Nanobody variants against a Thermoprotei polymerase nucleotidyl transferase domain-containing protein

Target sequence, which may be one domain of the protein: MGKAKSALASQHEALERAKSFVEKAKARASCLGLTLLGAYLVGSRARGDYLRDSDIDIILVVKGLKNLNFLERLQLFTDTLEPSIDLRIYDAEEWESTENTWINQLKQEAIKIDT

Starting nanobody (VHH) sequence: EVQLVESGGGLVQPGGSLRLSCAASGFSSRDVDVIHWVRRAPGKGEELVARILPINFNTYYADSVKGRFTISADISKNTAYLQMNSLRVEDTAVYYCARRRLGFGPNEPPGGLIHWGQGTLVTVSS

Folding the sequences together gives this model.
Amino acid sequence: MGKAKSALASQHEALERAKSFVEKAKARASCLGLTLLGAYLVGSRARGDYLRDSDIDIILVVKGLKNLNFLERLQLFTDTLEPSIDLRIYDAEEWESTENTWINQLKQEAIKIDT
Amino acid sequence: EVQLVESGGGLVQPGGSLRLSCAASGFSSRDVDVIHWVRRAPGKGEELVARILPINFNTYYADSVKGRFTISADISKNTAYLQMNSLRVEDTAVYYCARRRLGFGPNEPPGGLIHWGQGTLVTVSS
């Protein structure tokens, strides 16, 4: 069963919005003296089982955040956040040294967002 | 415990207006939440209506309601609103408020926990 035309159109829009968000996030990280090492699409839009109204699940991997909890990391980017984007921010060491099954699953489905 | 209470539904003629409210309790002002209005018309599935991020007031609207509906939030009252103008018969539905918390730790599943209200009925008819 193929996807409805409206769902396919929503994916094109989601990818453009994801790229725009990542550009803003990279600029924001640079302003804060942080290094954005990578940005990834995950979730239903990465797996291909998305619907028209599915969230855009984005992971940022940033160097220098190990002393901040997840909410504090998210607050660094509040001005760029959009309601359709489900943002998670991992420190580079967390992302690389995972014994966590969630991070392993994310890496398997992750699609790099090139800007 | 997070609780959501919708109100403001009722019977209205085509072309009329209603304002729905979604009052929340039990969530921290430090949380980053996305608030949704979702509707379910008789015999139909769920349709996303609008989203808002209260922390920065960025919004999203479904095409079917753009220009007619406005979502807003009052952080001091922990309340989100849906102003519905130029109502049409096809807007008849039970309207649900939902909230999803973001910003959980690195060992938690993505997407966060979603909380739903009980719904408020909007009927648009002559």

The site centers on the target's L81 to S84 loop and the strand that follows it, with acidic D53 and D55 nearby and helices presenting F70, L71, L74 and W102. The binder's CDR2 meets the loop, while its CDR3 reaches target D86, R88 and W102. Numbering is sequential along each chain and follows no antibody scheme.

Every structure and effect on binding described here is predicted by computation, not measured. Each candidate is made from, and compared with, the best design so far, called the template.

1. P110F in CDR3 is computed to be favorable. The proline rests against target W102, whereas the phenylalanine reaches target V42, D57, I59, D86 and R88. The larger ring probably covers nonpolar surface that proline cannot, including the carbon stems of the charged residues. Nearby, binder P109 loses its packing on target W102, while the backbone of binder P106 gains a hydrogen bond to it. This candidate becomes the template.

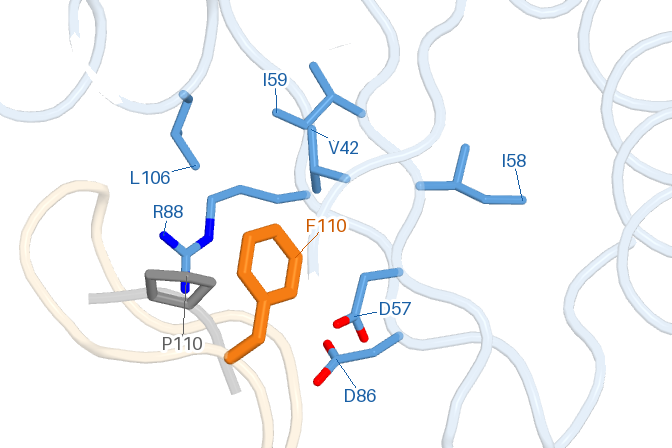
P110F with target V42, D57, I59, D86 and R88, showing the old side chain in gray, the new one in orange and target residues in blue. Dashes in these pictures mark polar contacts in a single prediction; some don't hold up in repeat predictions, and the text doesn't count them.

2. G105N in CDR3 is computed to be strongly unfavorable. The glycine only grazes target F70 and R88, and with asparagine the binder cannot be placed reliably. The loop may need a backbone shape or a tight clearance that glycine allows.

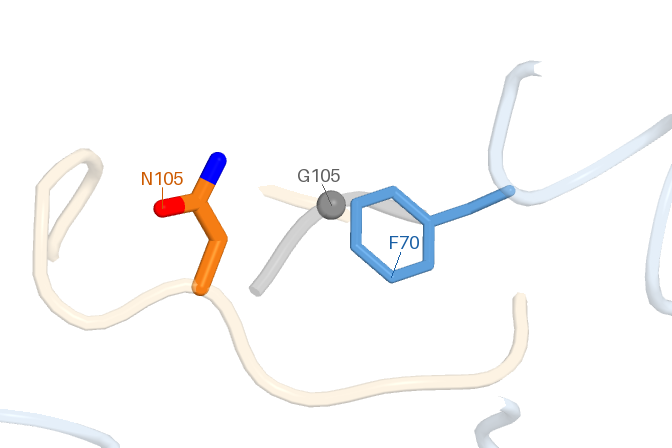
G105N overlaid on the template's pose, beside target F70.

3. For T59I in CDR2, the computed effect is strongly unfavorable. The threonine makes marginal contact with target P83, and the variant has no dependable binding mode. So light a contact does not explain so large a loss.

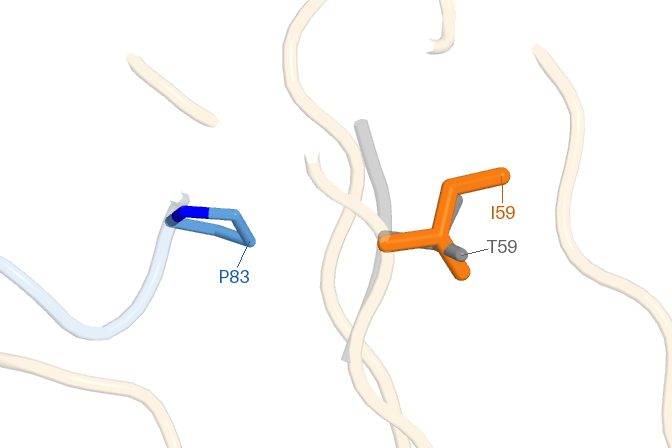
T59I overlaid on the template's pose, beside target P83.

4. V34P, N58Q and E108D, one in each CDR, are together computed to be strongly unfavorable. In the template, V34 lies against target P83, N58 hydrogen bonds to the backbone of target L81, and the E108 backbone bonds to target R88. The variant's position on the target is uncertain, and no single mutation can be blamed.

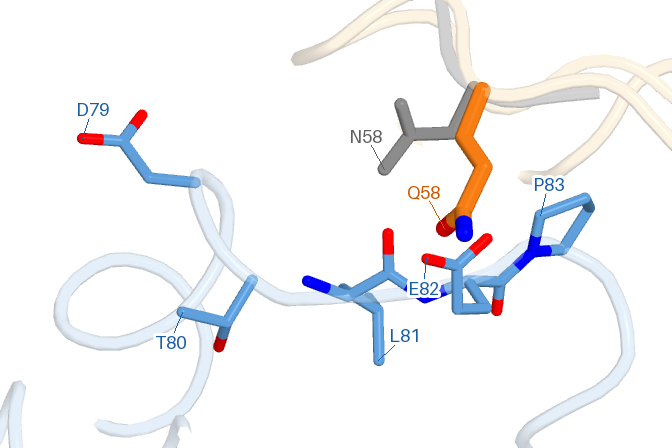
N58Q overlaid on the template's pose, with target D79 to P83.

5. D33S in CDR1, N58R in CDR2 and F104L in CDR3 are computed to be favorable as a set. Binder position 58 trades a hydrogen bond to the backbone of target L81 for bonds to the backbone of D79 and T80, despite approaching the like charge of target K24. Binder position 33 still has no stable contact, and 104 still only brushes target F70 and R88. Binder R51 and R100 gain packing on target S84 and D86, respectively. Arginine's reach plausibly suits the loop's carbonyls, but its share is not isolated here. All three mutations enter the template.

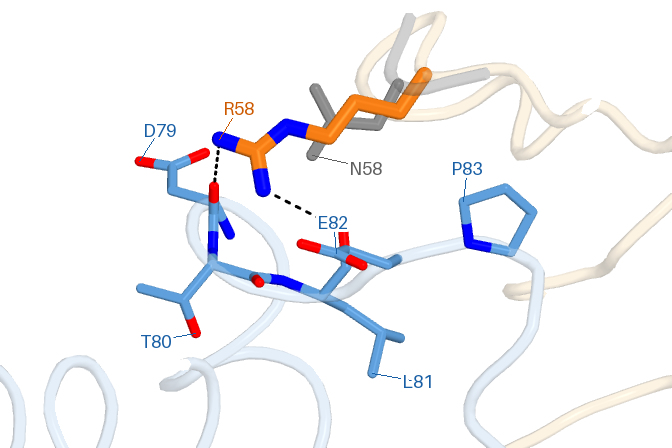
N58R with the target's D79 to P83 segment.

6. Combining L53I and R58A in CDR2 with P106N in CDR3 is computed to be strongly unfavorable. Binder I53 keeps the packing on target L81, E82 and P83, but A58 cannot make the arginine's hydrogen bonds and simply leans on P83. Binder N106 gives up the proline's contacts with target F70, Y90 and W102, and binder L48 and R51 lose hold of target D53. New packing by binder Y60 and L104 apparently does not compensate.

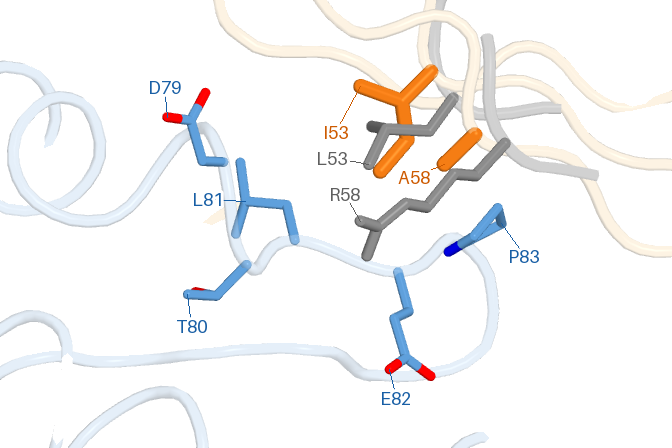
R58A and L53I with target D79 to P83.

7. F57G with R58N, both in CDR2, is computed to be roughly neutral, and the template stays. Neither residue at binder position 57 has a lasting contact. N58 returns to bonding with the backbone of target L81, leaving target D79, T80 and K24, and binder R100 loses packing on target D86. Relief of charge repulsion may offset some of what is lost.

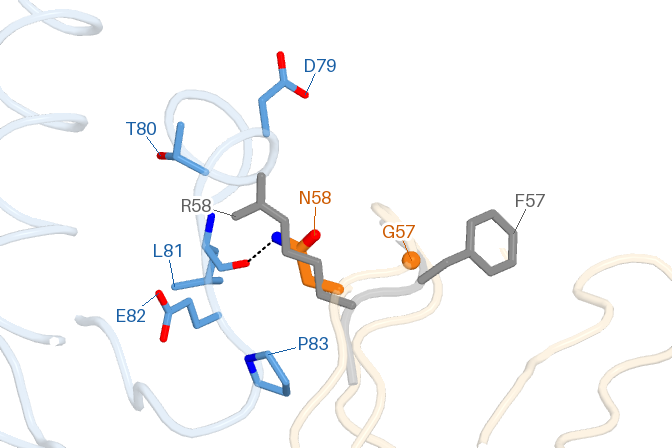
R58N and F57G with target D79 to P83.

8. The CDR3 pair G103V and N107M is computed to be strongly unfavorable. Binder G103 skims target F70, L71 and L74, and binder N107 hydrogen bonds to target N100. No reliable complex emerges for the variant. Valine may crowd the loop, and methionine lacks the amide that makes the bond, but their effects are not separated.

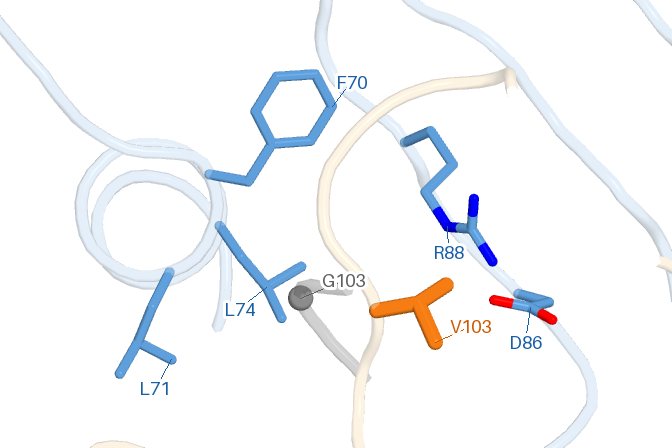
G103V overlaid on the template's pose, with target F70, L71, L74, D86 and R88.

9. In CDR2, R51K plus N56H is computed to be unfavorable. The lysine keeps the salt bridge to target D55 and the hydrogen bond to target S84, but not the bond to the backbone of target D53. The histidine bonds to the target backbone at T78 but no longer at L81. Each seems to reproduce only part of the original polar network.

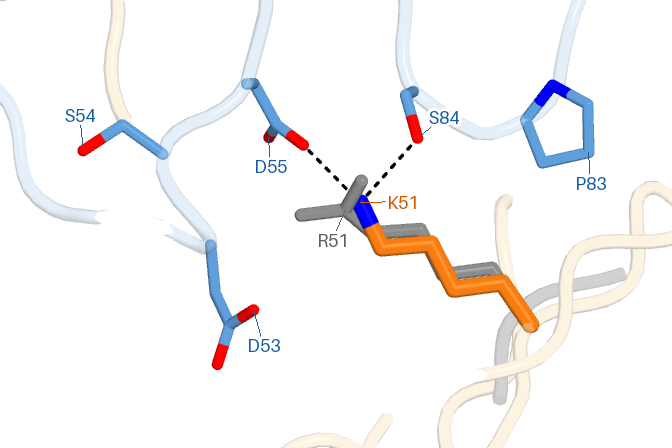
R51K with target D53, S54, D55, P83 and S84.

10. R30S in CDR1 and P106W in CDR3 are computed to be strongly unfavorable. Binder R30 is at the fringe, near target L71 and Q75, whereas P106 sits against target F70 and Y90 and bonds through its backbone to Y90 and W102. The variant has no trustworthy placement. A bulky indole at 106 is the likelier cause, though it is not tested alone.

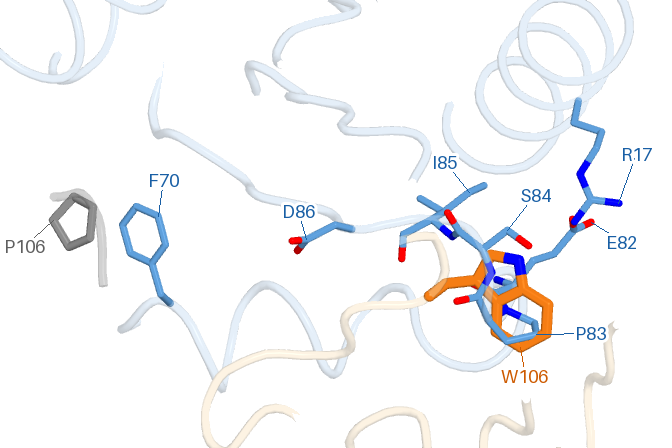
P106W overlaid on the template's pose, with target R17, F70 and E82 to D86.

11. L102M in CDR3 is computed to be strongly unfavorable. The leucine lightly touches target L74, L81, I85 and D86, and the methionine variant settles into no convincing pose. The contacts offer no reason for such a response to a conservative mutation.

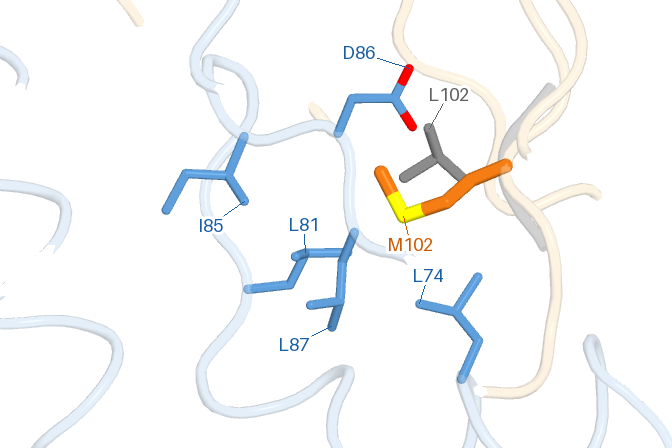
L102M overlaid on the template's pose, with target L74, L81 and I85 to L87.

12. With R58Y in CDR2 and P106I in CDR3, the computed result is strongly unfavorable. The tyrosine bonds to the backbone of target D79 but not T80. The isoleucine retains the contacts with target F70 and Y90 but loses the backbone bond to target W102. These losses look modest for the outcome, so proline's rigidity may also matter.

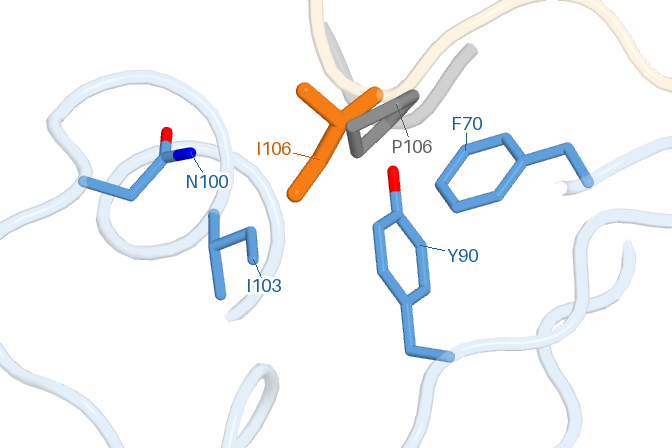
P106I with target F70, Y90, N100 and I103.

13. R58N alone is computed to be strongly unfavorable. The arginine that bonds to the backbone of target D79 and T80 is removed, and the binder's placement becomes unreliable. Yet the same mutation is about neutral alongside F57G in candidate 7, and the starting design docks with N58. The contacts do not resolve this, so the result supports arginine without showing it to be essential.

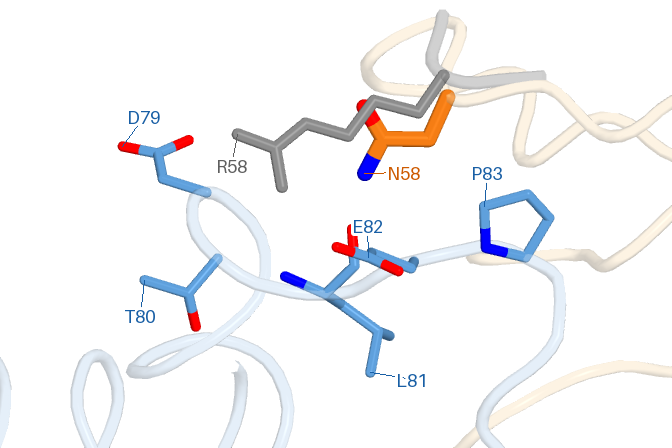
R58N overlaid on the template's pose, with target D79 to P83.

14. V34H in CDR1 and E108K in CDR3 are jointly computed to be strongly unfavorable. The valine contacts target P83 and the glutamate's backbone bonds to target R88, while the variant yields no credible complex. Histidine may be too large beside P83, or lysine may be repelled by R88.

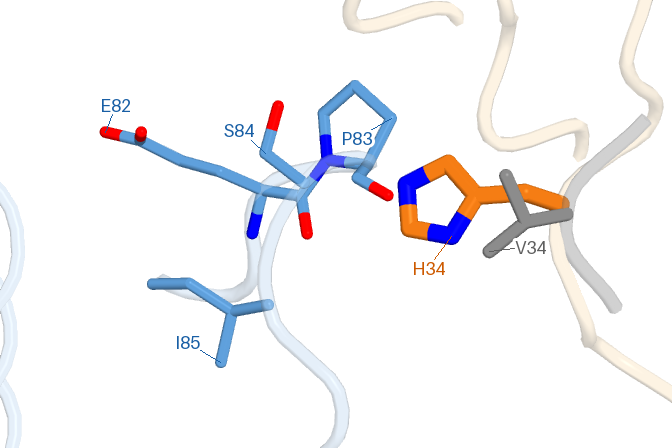
V34H overlaid on the template's pose, with target E82 to I85.

15. On its own, E108D in CDR3 is computed to be strongly unfavorable. The backbone hydrogen bond to target R88 disappears, leaving only faint contact with target R88 and W102. Binder P106 also loses its backbone bond to target Y90, and F110 comes away from target I59 and L106. Since the charge is unchanged, the shorter side chain probably alters how this stretch of CDR3 sits.

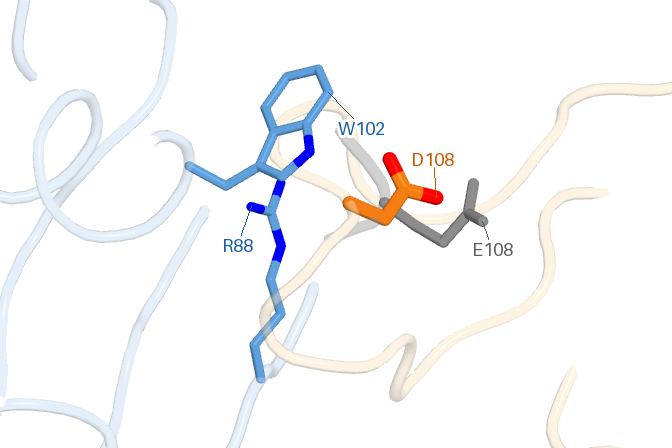
E108D with target R88 and W102.

16. S29F in CDR1 and L102M in CDR3 are jointly computed to be favorable. Where the leucine made only glancing contact, the methionine packs against target L74, L81 and D86. Binder L104 gains target L71, while binder V32 loses target L74. A flexible nonpolar chain may fit this largely hydrophobic patch, but L102M alone is strongly unfavorable on the same template in candidate 11. The difference is S29F, and since neither residue there holds a target contact, its role is unexplained. Both mutations enter the template.

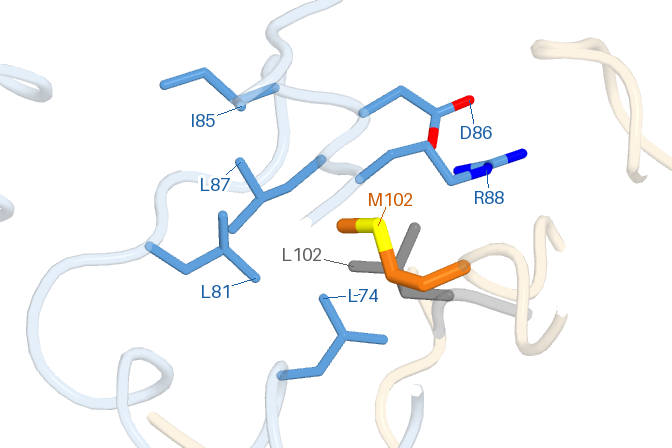
L102M with target L74, L81 and I85 to R88.

17. R51K in CDR2, with R100S and P106M in CDR3, is computed to be strongly unfavorable. The lysine keeps the salt bridge to target D55 but loses hydrogen bonds to target D53 and S84. The serine abandons the salt bridges to target D55 and D86, and the methionine lies on target R88 instead of engaging F70, Y90 and W102. Removing a positive charge from this acidic patch is probably costly, although all three positions lose contacts.

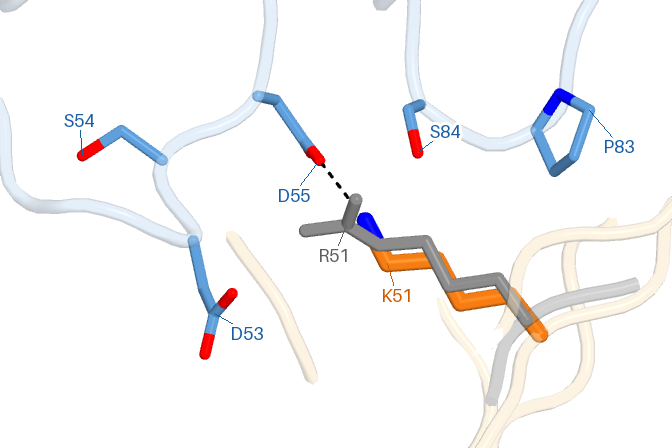
R51K beside target D53 to D55, P83 and S84.

18. R30F in CDR1, R58Y in CDR2 and I114E in CDR3 are computed to be unfavorable. In this template, R58 bonds to the backbone of target D79, T80 and L81 and forms a salt bridge with target E82. Tyrosine retains only the D79 bond and packing on target P83. Binder F30 just grazes target Q75, and position 114 has no stable contact either way. Binder V32 replaces L104 against target L71, and F110 loses target L106. The thinner network at 58 is a plausible cause, but is not isolated.

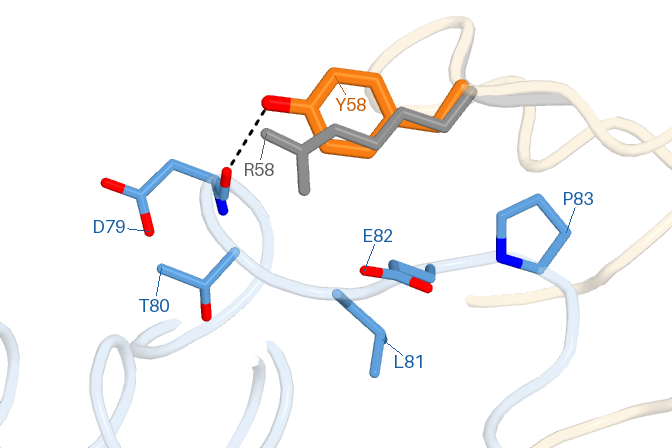
R58Y with target D79 to P83.

The best design is candidate 16, which carries S29F, D33S, N58R, L102M, F104L and P110F. It is computed to be far more favorable than the start, with a confidently predicted interface.

Final sequence: EVQLVESGGGLVQPGGSLRLSCAASGFSFRDVSVIHWVRRAPGKGEELVARILPINFRTYYADSVKGRFTISADISKNTAYLQMNSLRVEDTAVYYCARRRMGLGPNEPFGGLIHWGQGTLVTVSS

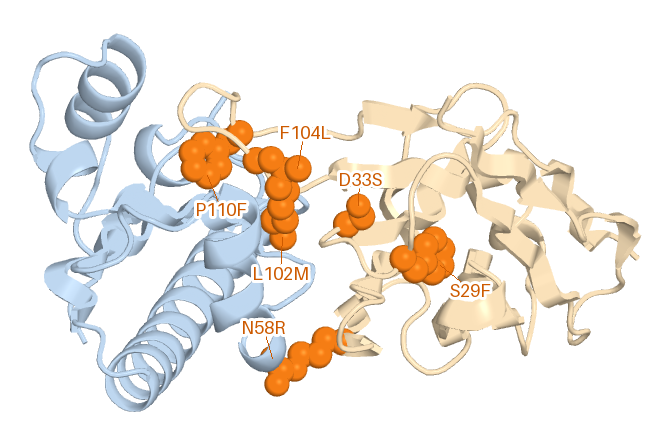
The final complex, with the target in pale blue, the binder in pale orange and side chains that differ from the start as orange spheres.

The predictions favor a binder that meets the target's acids and loop backbone with hydrogen bond donors. Binder R51 and R100 pair with target D55, R100 also pairs with target D86, and N56 and R58 engage the target backbone from T78 to L81. Around these, the predictions favor nonpolar packing: an aromatic ring at 110 against target V42, I59 and R88, proline at 106 against target F70, and binder V34 and L53 on target P83. Methionine at 102, against target L74 and L81, is favored only in company with F29.

They also favor keeping binder T59, G105 and E108, where each single mutation tried is strongly unfavorable, even aspartate for glutamate. Lysine at 51, tyrosine or alanine at 58, serine at 100, and replacements of binder V34, N56, G103, P106 or N107 also look best avoided, though that evidence comes only from combined mutations.